The target is the N-terminal domain-containing protein of the ATP synthase F1 delta/epsilon subunit from a Bacteroidales bacterium: MKLEVLSEKGVLVSKEVSSVILPGLEGSFGILPDHTPFLSMLTKGHLTYFAPDETSMDIEGGFVEVRNDRVCVCLTV

The starting binder is an 85-residue minibinder: GLRIEEIEVDGLRYELKFEAEDEDDVEDIEKEARKLLEPHSDAVKEMLRKNGKNPDDKLNLGGFLITLKNGKEVTVTVSVKSELN

Predicted starting complex, target first:
């Protein structure tokens, strides 16, 4: 599963990952490979990804698009 | 009708939500869900370790498409319980 994290400053992350945890409107949620197509807003919180070791970063919000085994996070800050 | 079922894969307890009318379809959906989730057991365990302090003791994993032998397609919404022993 490919994770890309984008900001106005450019690409912050471009990496193969096993899973991602994202801050959603109703709390944290996880993305695994084979997830159905999905588009959602993200809140302020922690973005965590595993490749396979854990990496975490703080975000102020944005949105995520999941499709075709790709996770694209677009940050608002 | 709407079904809420629980399955166990590699010590992980998953909650499945889906539409099914026939009990035979329910069994097929659970069987296919086990196949779909089994390869991710290590990844799910890592996510729970990071996020297992949720007051509801569940981590939402979203939707997965399952195709049954009869060609029916069912979207299963999956959550995993953080009470892994």
């Amino acid at each position: 599963m490919k994770l890309e994290v984008l900001s106005e400053k450019g690409v912050l992350v471009s990496k193969e990952v096993s899973s991602v945890i994202l801050p959603g409107l109703e709390g944290s949620f996880g993305i695994l490979p084979d997830h159905t197509p999905f588009l959602s807003m993200l809140t302020k919180g922690h973005l965590t990804y595993f490749a396979p070791d854990e990496t975490s970063m703080d975000i102020e919000g944005g949105f995520v698009e999941v499709r075709n085994d790709r996770v694209c996070v677009c940050l608002t800050v | 009708g709407l079904r809420i079922e629980e399955i166990e894969v590699d010590g992980l307890r998953y909650e499945l939500k889906f539409e099914a009318e026939d009990e035979d379809d329910v069994e097929d959906i659970e069987k296919e869900a086990r196949k779909l989730l089994e390869p991710h057991s290590d990844a799910v365990k890592e996510m729970l370790r990071k996020n297992g302090k949720n007051p509801d003791d569940k981590l939402n994993l979203g939707g997965f498409l399952i195709t049954l032998k009869n060609g029916k397609e069912v979207t299963v919404t999956v959550s995993v319980k953080s009470e892994l022993n």

The site spans strands and loops of the target. It offers hydrophobic side chains in Ile21, Phe29, Leu32 and Phe50, acidic ones in Asp34 and Glu54, and hydrogen-bonding partners at Gly30, His35 and Thr36. The binder meets it with its first helix and third strand. All structures and binding outcomes here are computed predictions, and none comes from an assay. Each design is built on the best one so far, called the parent.

The first design is M47F/R49K, on the binder's helix. Met47 rests against the target's Ser19, Ile21, Leu32 and Phe50, while Arg49 only grazes target Glu54. The modelled interaction gets much weaker, and the binder has no reliable placement. Swapping arginine for lysine at the edge is mild, so the likelier problem is a rigid ring where a flexible methionine used to fit.

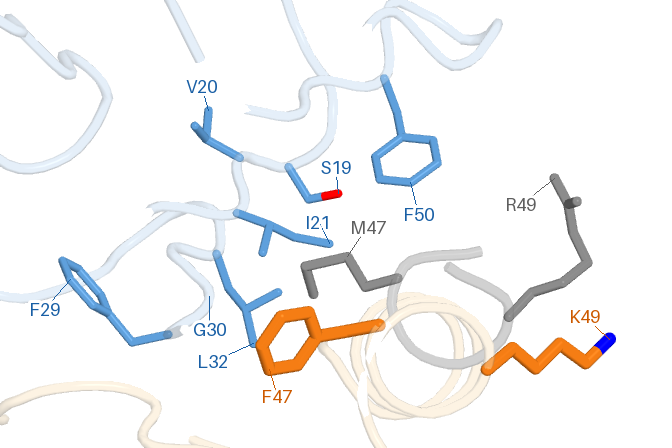
M47F/R49K near target Ser19, Ile21, Leu32 and Phe50, with old side chains in gray, new ones in orange and target residues in blue. Here and below, any dashes link polar atoms that lie close in one sampled model; a bond that most other predictions lack is treated as absent in the text.

H40Q/L59V changes the binder's His40, which lies against target Leu32 and Pro33, and its Leu59, which leans on target Phe29. This is expected to reduce affinity sharply. No dependable complex emerges, but losing a flat ring and shortening a leucine could loosen both patches.

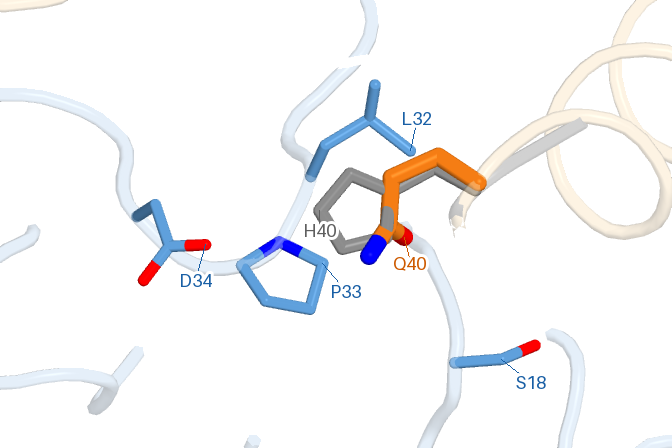
H40Q, laid onto the parent's pose, beside target Leu32, Pro33 and Asp34.

L61I/F64I alters the binder's third strand. Leu61 sits over target Gly30 and hydrogen-bonds through its backbone to target His35, and Phe64 covers the target's Leu32, Asp34 and His35. The result is a far weaker modelled interaction, with no clear binding position. Isoleucine keeps both sites hydrophobic, which suggests that size and branching matter here too.

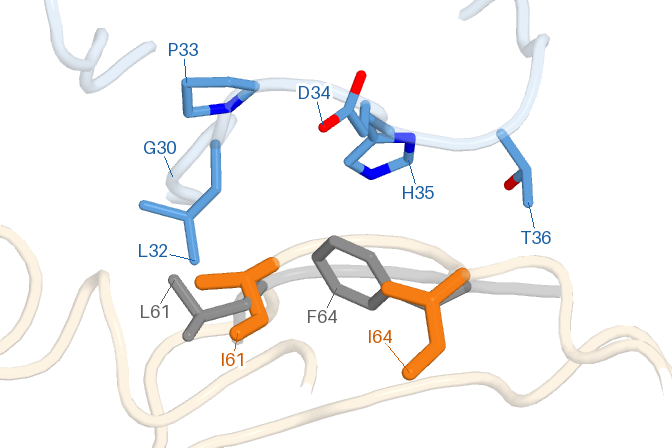
L61I/F64I with target Gly30 and the loop from Leu32 to Thr36.

In K50A/N60D, the binder's Lys50 starts out touching target Ile21 and Thr48 and forming a salt bridge with target Glu54. Its Asn60 shares a backbone hydrogen bond with target Gly30. The pair is expected to enhance affinity, and this design becomes the parent.

Binder Ala50 now meets target Phe50, and Asp60 keeps the backbone bond. The salt bridge is gone, as is the contact of binder Asn51 with target Ile21, so the contacts alone don't explain the gain. Alanine favors helices and has no long side chain to immobilize, which may help, but the aspartate could also be responsible.

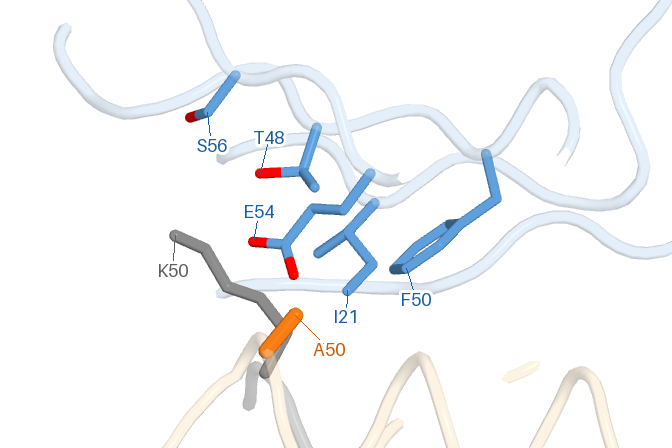
K50A among target Ile21, Thr48, Phe50 and Glu54.

With those mutations carried forward, L61Q/L65N replaces two binder leucines: Leu61, over target Gly30, and Leu65, which just brushes target Thr36. The modelled interaction weakens greatly, leaving the binder's position uncertain. Amides are costly to bury without hydrogen-bonding partners, and that may matter most at the more closely packed position 61.

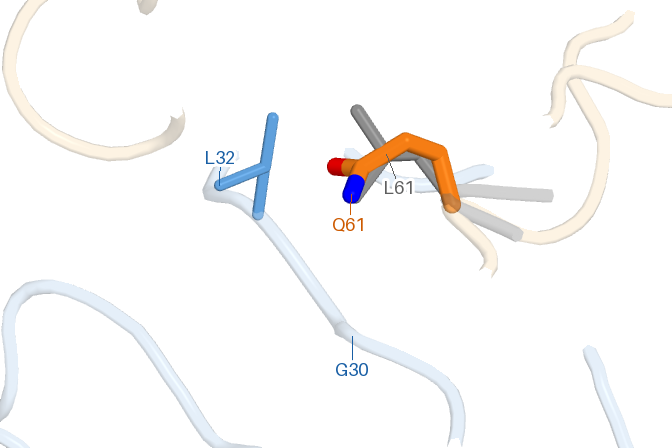
L61Q next to target Gly30 and Leu32.

L59M/L61R takes the binder leucines that contact target Phe29 and Gly30, respectively, and gives both positions longer side chains. A large reduction in affinity is expected, and there is no trustworthy pose to inspect. Methionine is a fairly close substitute for leucine, so suspicion falls on the charged arginine near target Leu32.

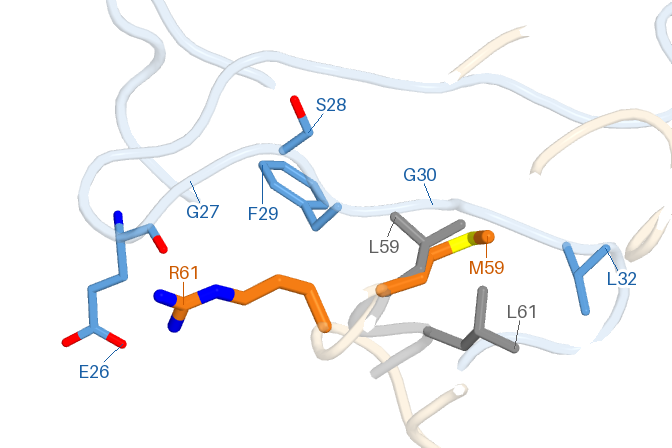
L59M/L61R, laid onto the parent's pose, with target Glu26, Phe29, Gly30 and Leu32.

L61Q/F64S puts polar residues at binder Leu61, on target Gly30, and binder Phe64, on target Leu32, Asp34 and His35. The modelled interaction becomes much weaker and the binder finds no settled position. Together, the mutations probably strip away much of the strand's hydrophobic contact surface.

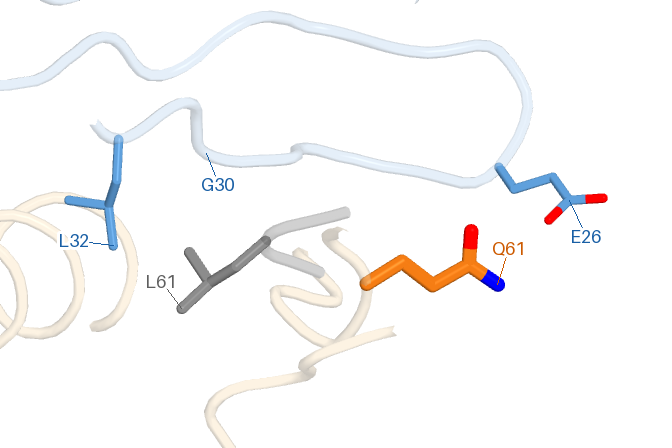
L61Q, laid onto the parent's pose, near target Glu26, Gly30 and Leu32.

M47F/A50Y brings two aromatic rings to the binder's helix. Met47 and Ala50 both touch target Phe50, and the methionine also reaches target Ser19, Ile21 and Leu32. The change is expected to reduce affinity greatly. The complex is too uncertain to read, though two large rings a turn apart could hold the helix off the surface.

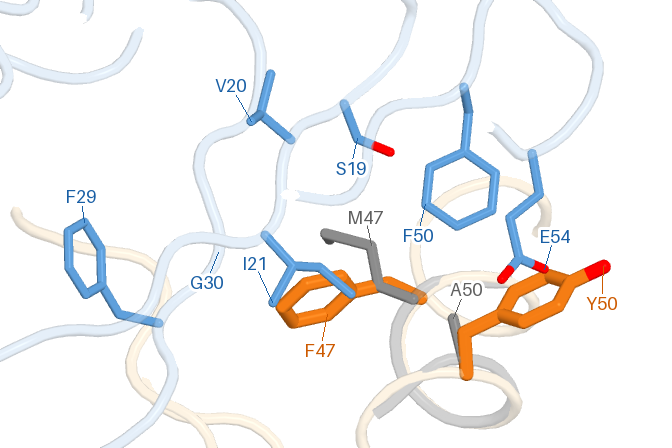
M47F/A50Y, laid onto the parent's pose, facing target Ser19, Ile21, Phe50 and Glu54.

M47I/A50H mutates the same two neighbors of target Phe50. Here the modelled interaction is far weaker than the parent's. Binder His50 touches target Phe50 and hydrogen-bonds to Glu54, but binder Ile47 holds only target Ser19 and Ile21, losing Leu32 and Phe50. The shorter, branched isoleucine seems unable to span the patch as methionine does.

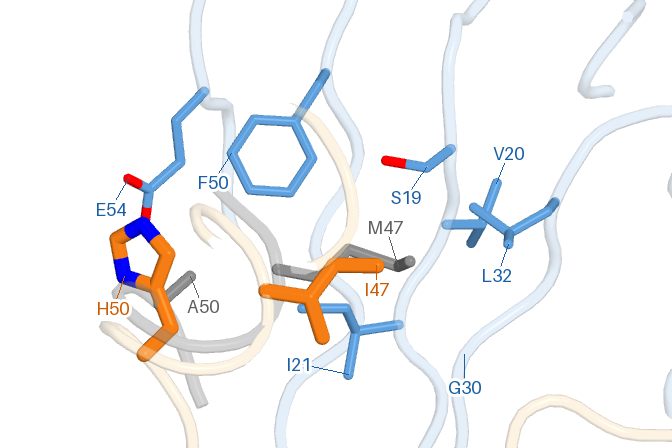
M47I/A50H with target Ser19, Ile21, Leu32, Phe50 and Glu54.

L61Q/G63S changes the binder leucine over target Gly30 along with Gly63, whose backbone hydrogen-bonds to target His35 and Thr36. Predicted affinity drops steeply, and no credible arrangement remains. The earlier designs containing Gln61 fare the same way, which points toward the glutamine, although serine may also crowd the close backbone pairing.

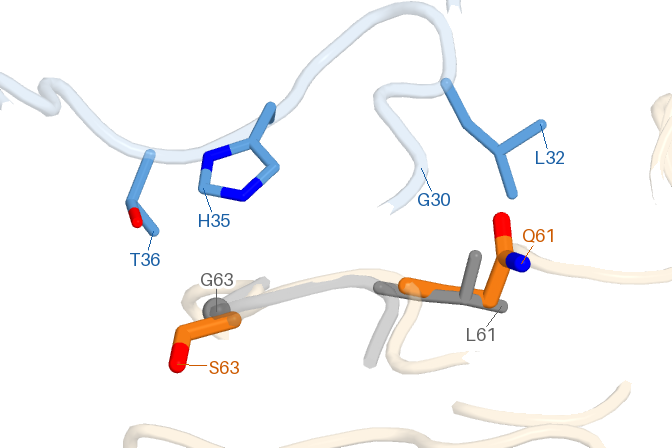
L61Q/G63S beside target Gly30, Leu32, His35 and Thr36.

G62N/T75Q involves two lightly engaged binder residues, Gly62 at the edge of target His35 and Thr75, on the fourth strand, near target Thr36. The modelled interaction gets weaker. Gln75 stays peripheral, while Asn62 contacts target Ile31 and His35 and hydrogen-bonds to the backbone at Gly30 and Leu32. However, binder Leu61 loses its bond to target His35, and binder Phe64 leaves target Leu32 and Asp34. The asparagine appears to win its contacts at its neighbors' expense.

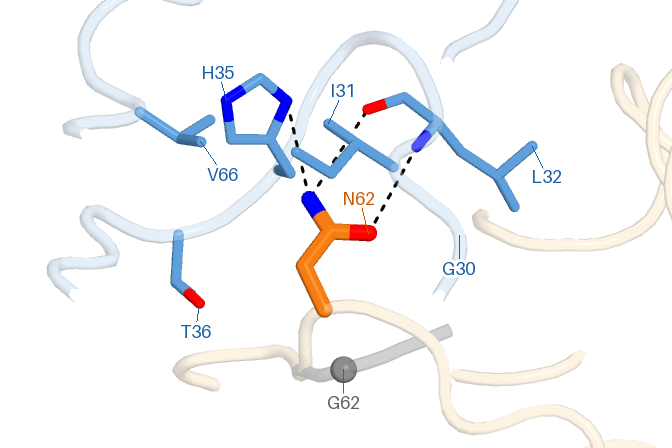
G62N among target Gly30, Ile31, Leu32 and His35.

A50H/D60Y enlarges binder Ala50, next to target Phe50, and binder Asp60, backbone-bonded to target Gly30. This combination is expected to reduce affinity substantially. Yet His50 touches the target's Ile21 and Phe50 and hydrogen-bonds to its Thr48 and Glu54, while Tyr60 keeps the backbone bond and adds contact with target Phe29. These contacts don't account for the loss, a reminder that a busier interface need not be a better one.

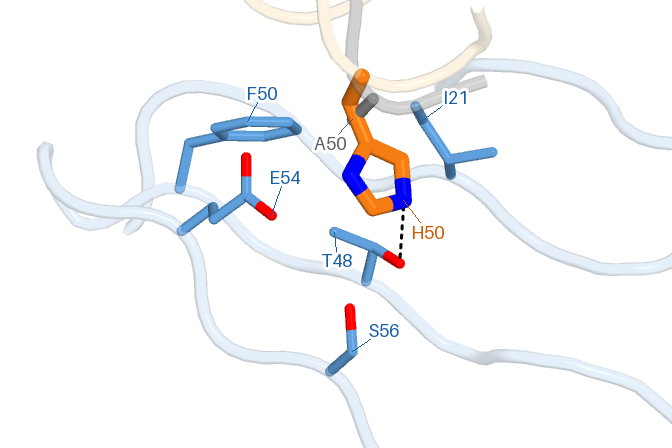
A50H facing target Ile21, Thr48, Phe50 and Glu54.

D60F/L61I changes adjacent binder residues that both engage target Gly30, Asp60 through its backbone and Leu61 by packing. The modelled interaction gets far weaker, and the binder cannot be placed with confidence. The other designs with an aromatic residue at 60 or isoleucine at 61 also lose heavily, so either mutation could be upsetting the strand's fit.

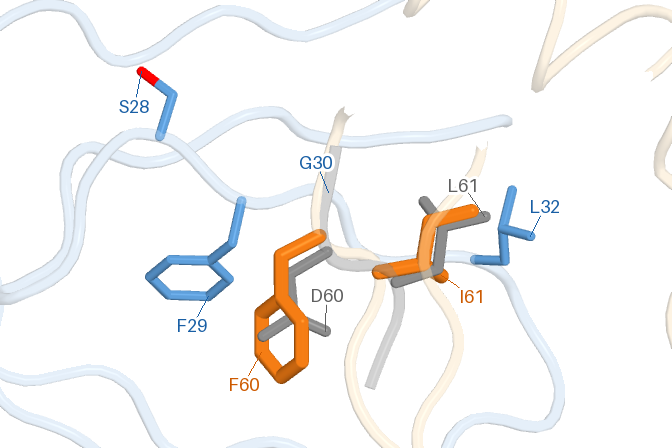
D60F/L61I alongside target Ser28, Phe29, Gly30 and Leu32.

A43N/A50I replaces two alanines of the binder's helix. Ala43 skims target Ser19 and Leu32, and Ala50 meets target Phe50. A reduction in affinity is expected. Asn43 makes only faint contact with target Ser18 and Ser19, and Ile50 reaches target Phe50 and Glu54. Both new residues favor helices less than alanine does, which may outweigh the added packing.

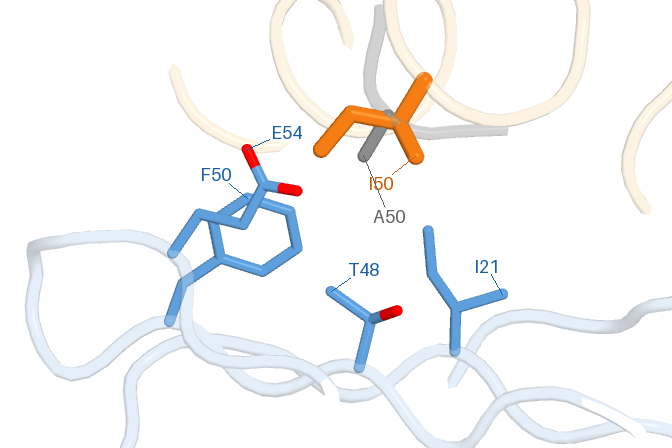
A50I near target Ile21, Thr48, Phe50 and Glu54.

H40K/E46K places lysines at binder His40, against target Leu32 and Pro33, and binder Glu46, against target Phe50. The modelled interaction gets much stronger, making this the new parent.

Lys40 keeps the histidine's contacts and adds a salt bridge to target Asp34. Lys46 stays on target Phe50 and hydrogen-bonds to the backbone of target Pro52. Elsewhere, binder Leu36 now meets target Asp34, and binder Leu61 reaches target Leu32. Lysine plausibly suits both sites because its hydrocarbon stem preserves packing while its charged tip finds an oxygen. The added positive charge may also complement this acidic surface, though the two mutations' shares can't be separated.

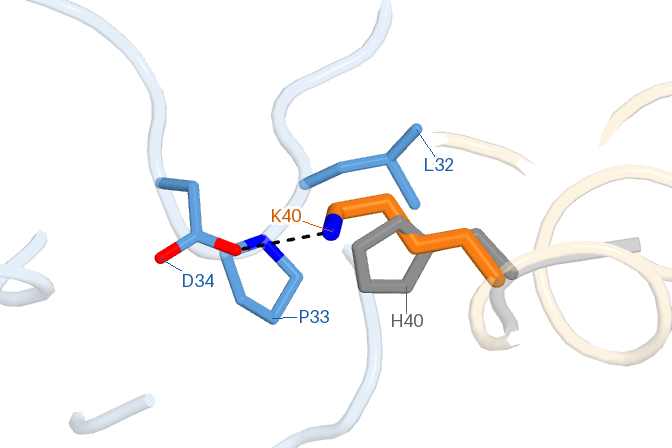
H40K beside target Leu32, Pro33 and Asp34.

K40H/G63S returns binder Lys40, the partner of target Asp34, to histidine and adds a side chain to binder Gly63, next to target His35 and Thr36. It is expected to reduce affinity sharply. Ser63 keeps the backbone bonds and gains a hydrogen bond to target Thr36, but the salt bridge disappears. Binder Leu36 also loses target Asp34, and binder Leu61 loses target Leu32 and His35. The missing charge, a strand nudged by serine, or both could be responsible.

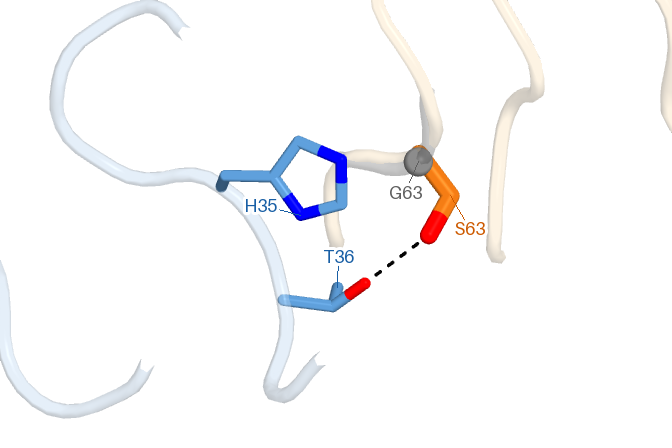
G63S next to target His35 and Thr36.

M47L/K53E swaps binder Met47, on target Ser19, Ile21, Leu32 and Phe50, and reverses the charge of Lys53, a binder loop residue without a consistent target contact. The modelled interaction weakens. Leu47 retains the methionine's partners and Glu53 stays unengaged, while binder Lys40 slips off target Pro33. That explains little, though a subtly different fit or extra negative charge near an acidic target may contribute.

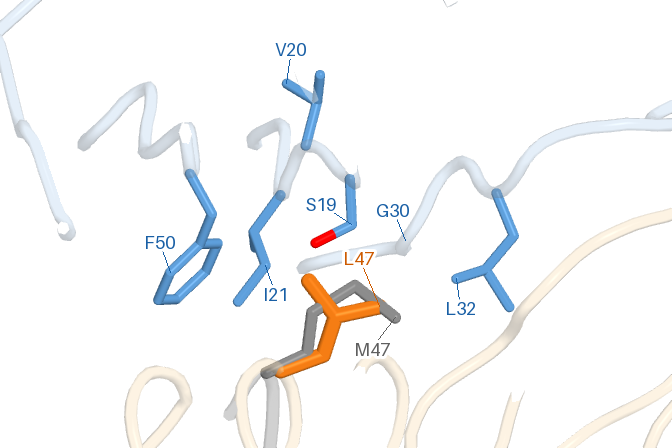
M47L among target Ser19, Ile21, Leu32 and Phe50.

The best design overall carries H40K/E46K/K50A/N60D. Its interface is confidently predicted, and its modelled interaction is much stronger than the starting binder's. Its sequence is: GLRIEEIEVDGLRYELKFEAEDEDDVEDIEKEARKLLEPKSDAVKKMLRANGKNPDDKLDLGGFLITLKNGKEVTVTVSVKSELN

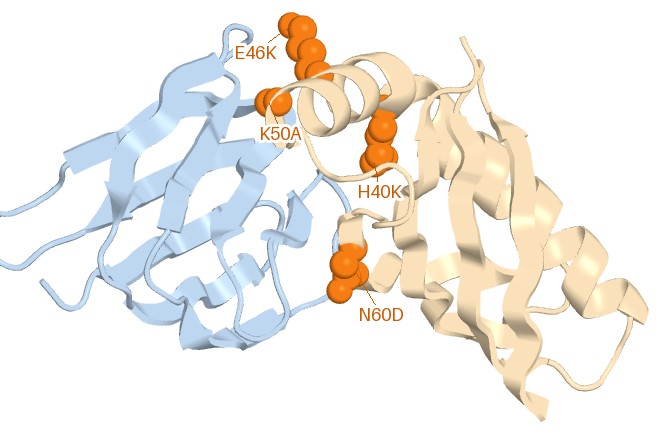
The final complex, with the target in pale blue, the binder in pale orange and the H40K/E46K/K50A/N60D side chains as orange spheres.

The predictions favor a binder whose helix and strand close around target Leu32. On the helix, that means a flexible methionine at 47 spanning the hydrophobic patch, supported by Val44, and a small alanine at 50. Lysines at 40 and 46 are favored together, reaching target Asp34 and the backbone of target Pro52. On the binder's strand, Leu59, Leu61 and Phe64 supply hydrophobic packing, while Asp60 and Gly63 pair through their backbones with target Gly30 and Thr36.

The changes to avoid, bearing in mind that each is tested in a pair, are rings or branched side chains at binder position 47, bulk at 50 and 60, replacements for the strand's hydrophobic residues, and side chains on Gly62 or Gly63. Across these models, new hydrogen bonds accompany a gain only when the existing packing survives.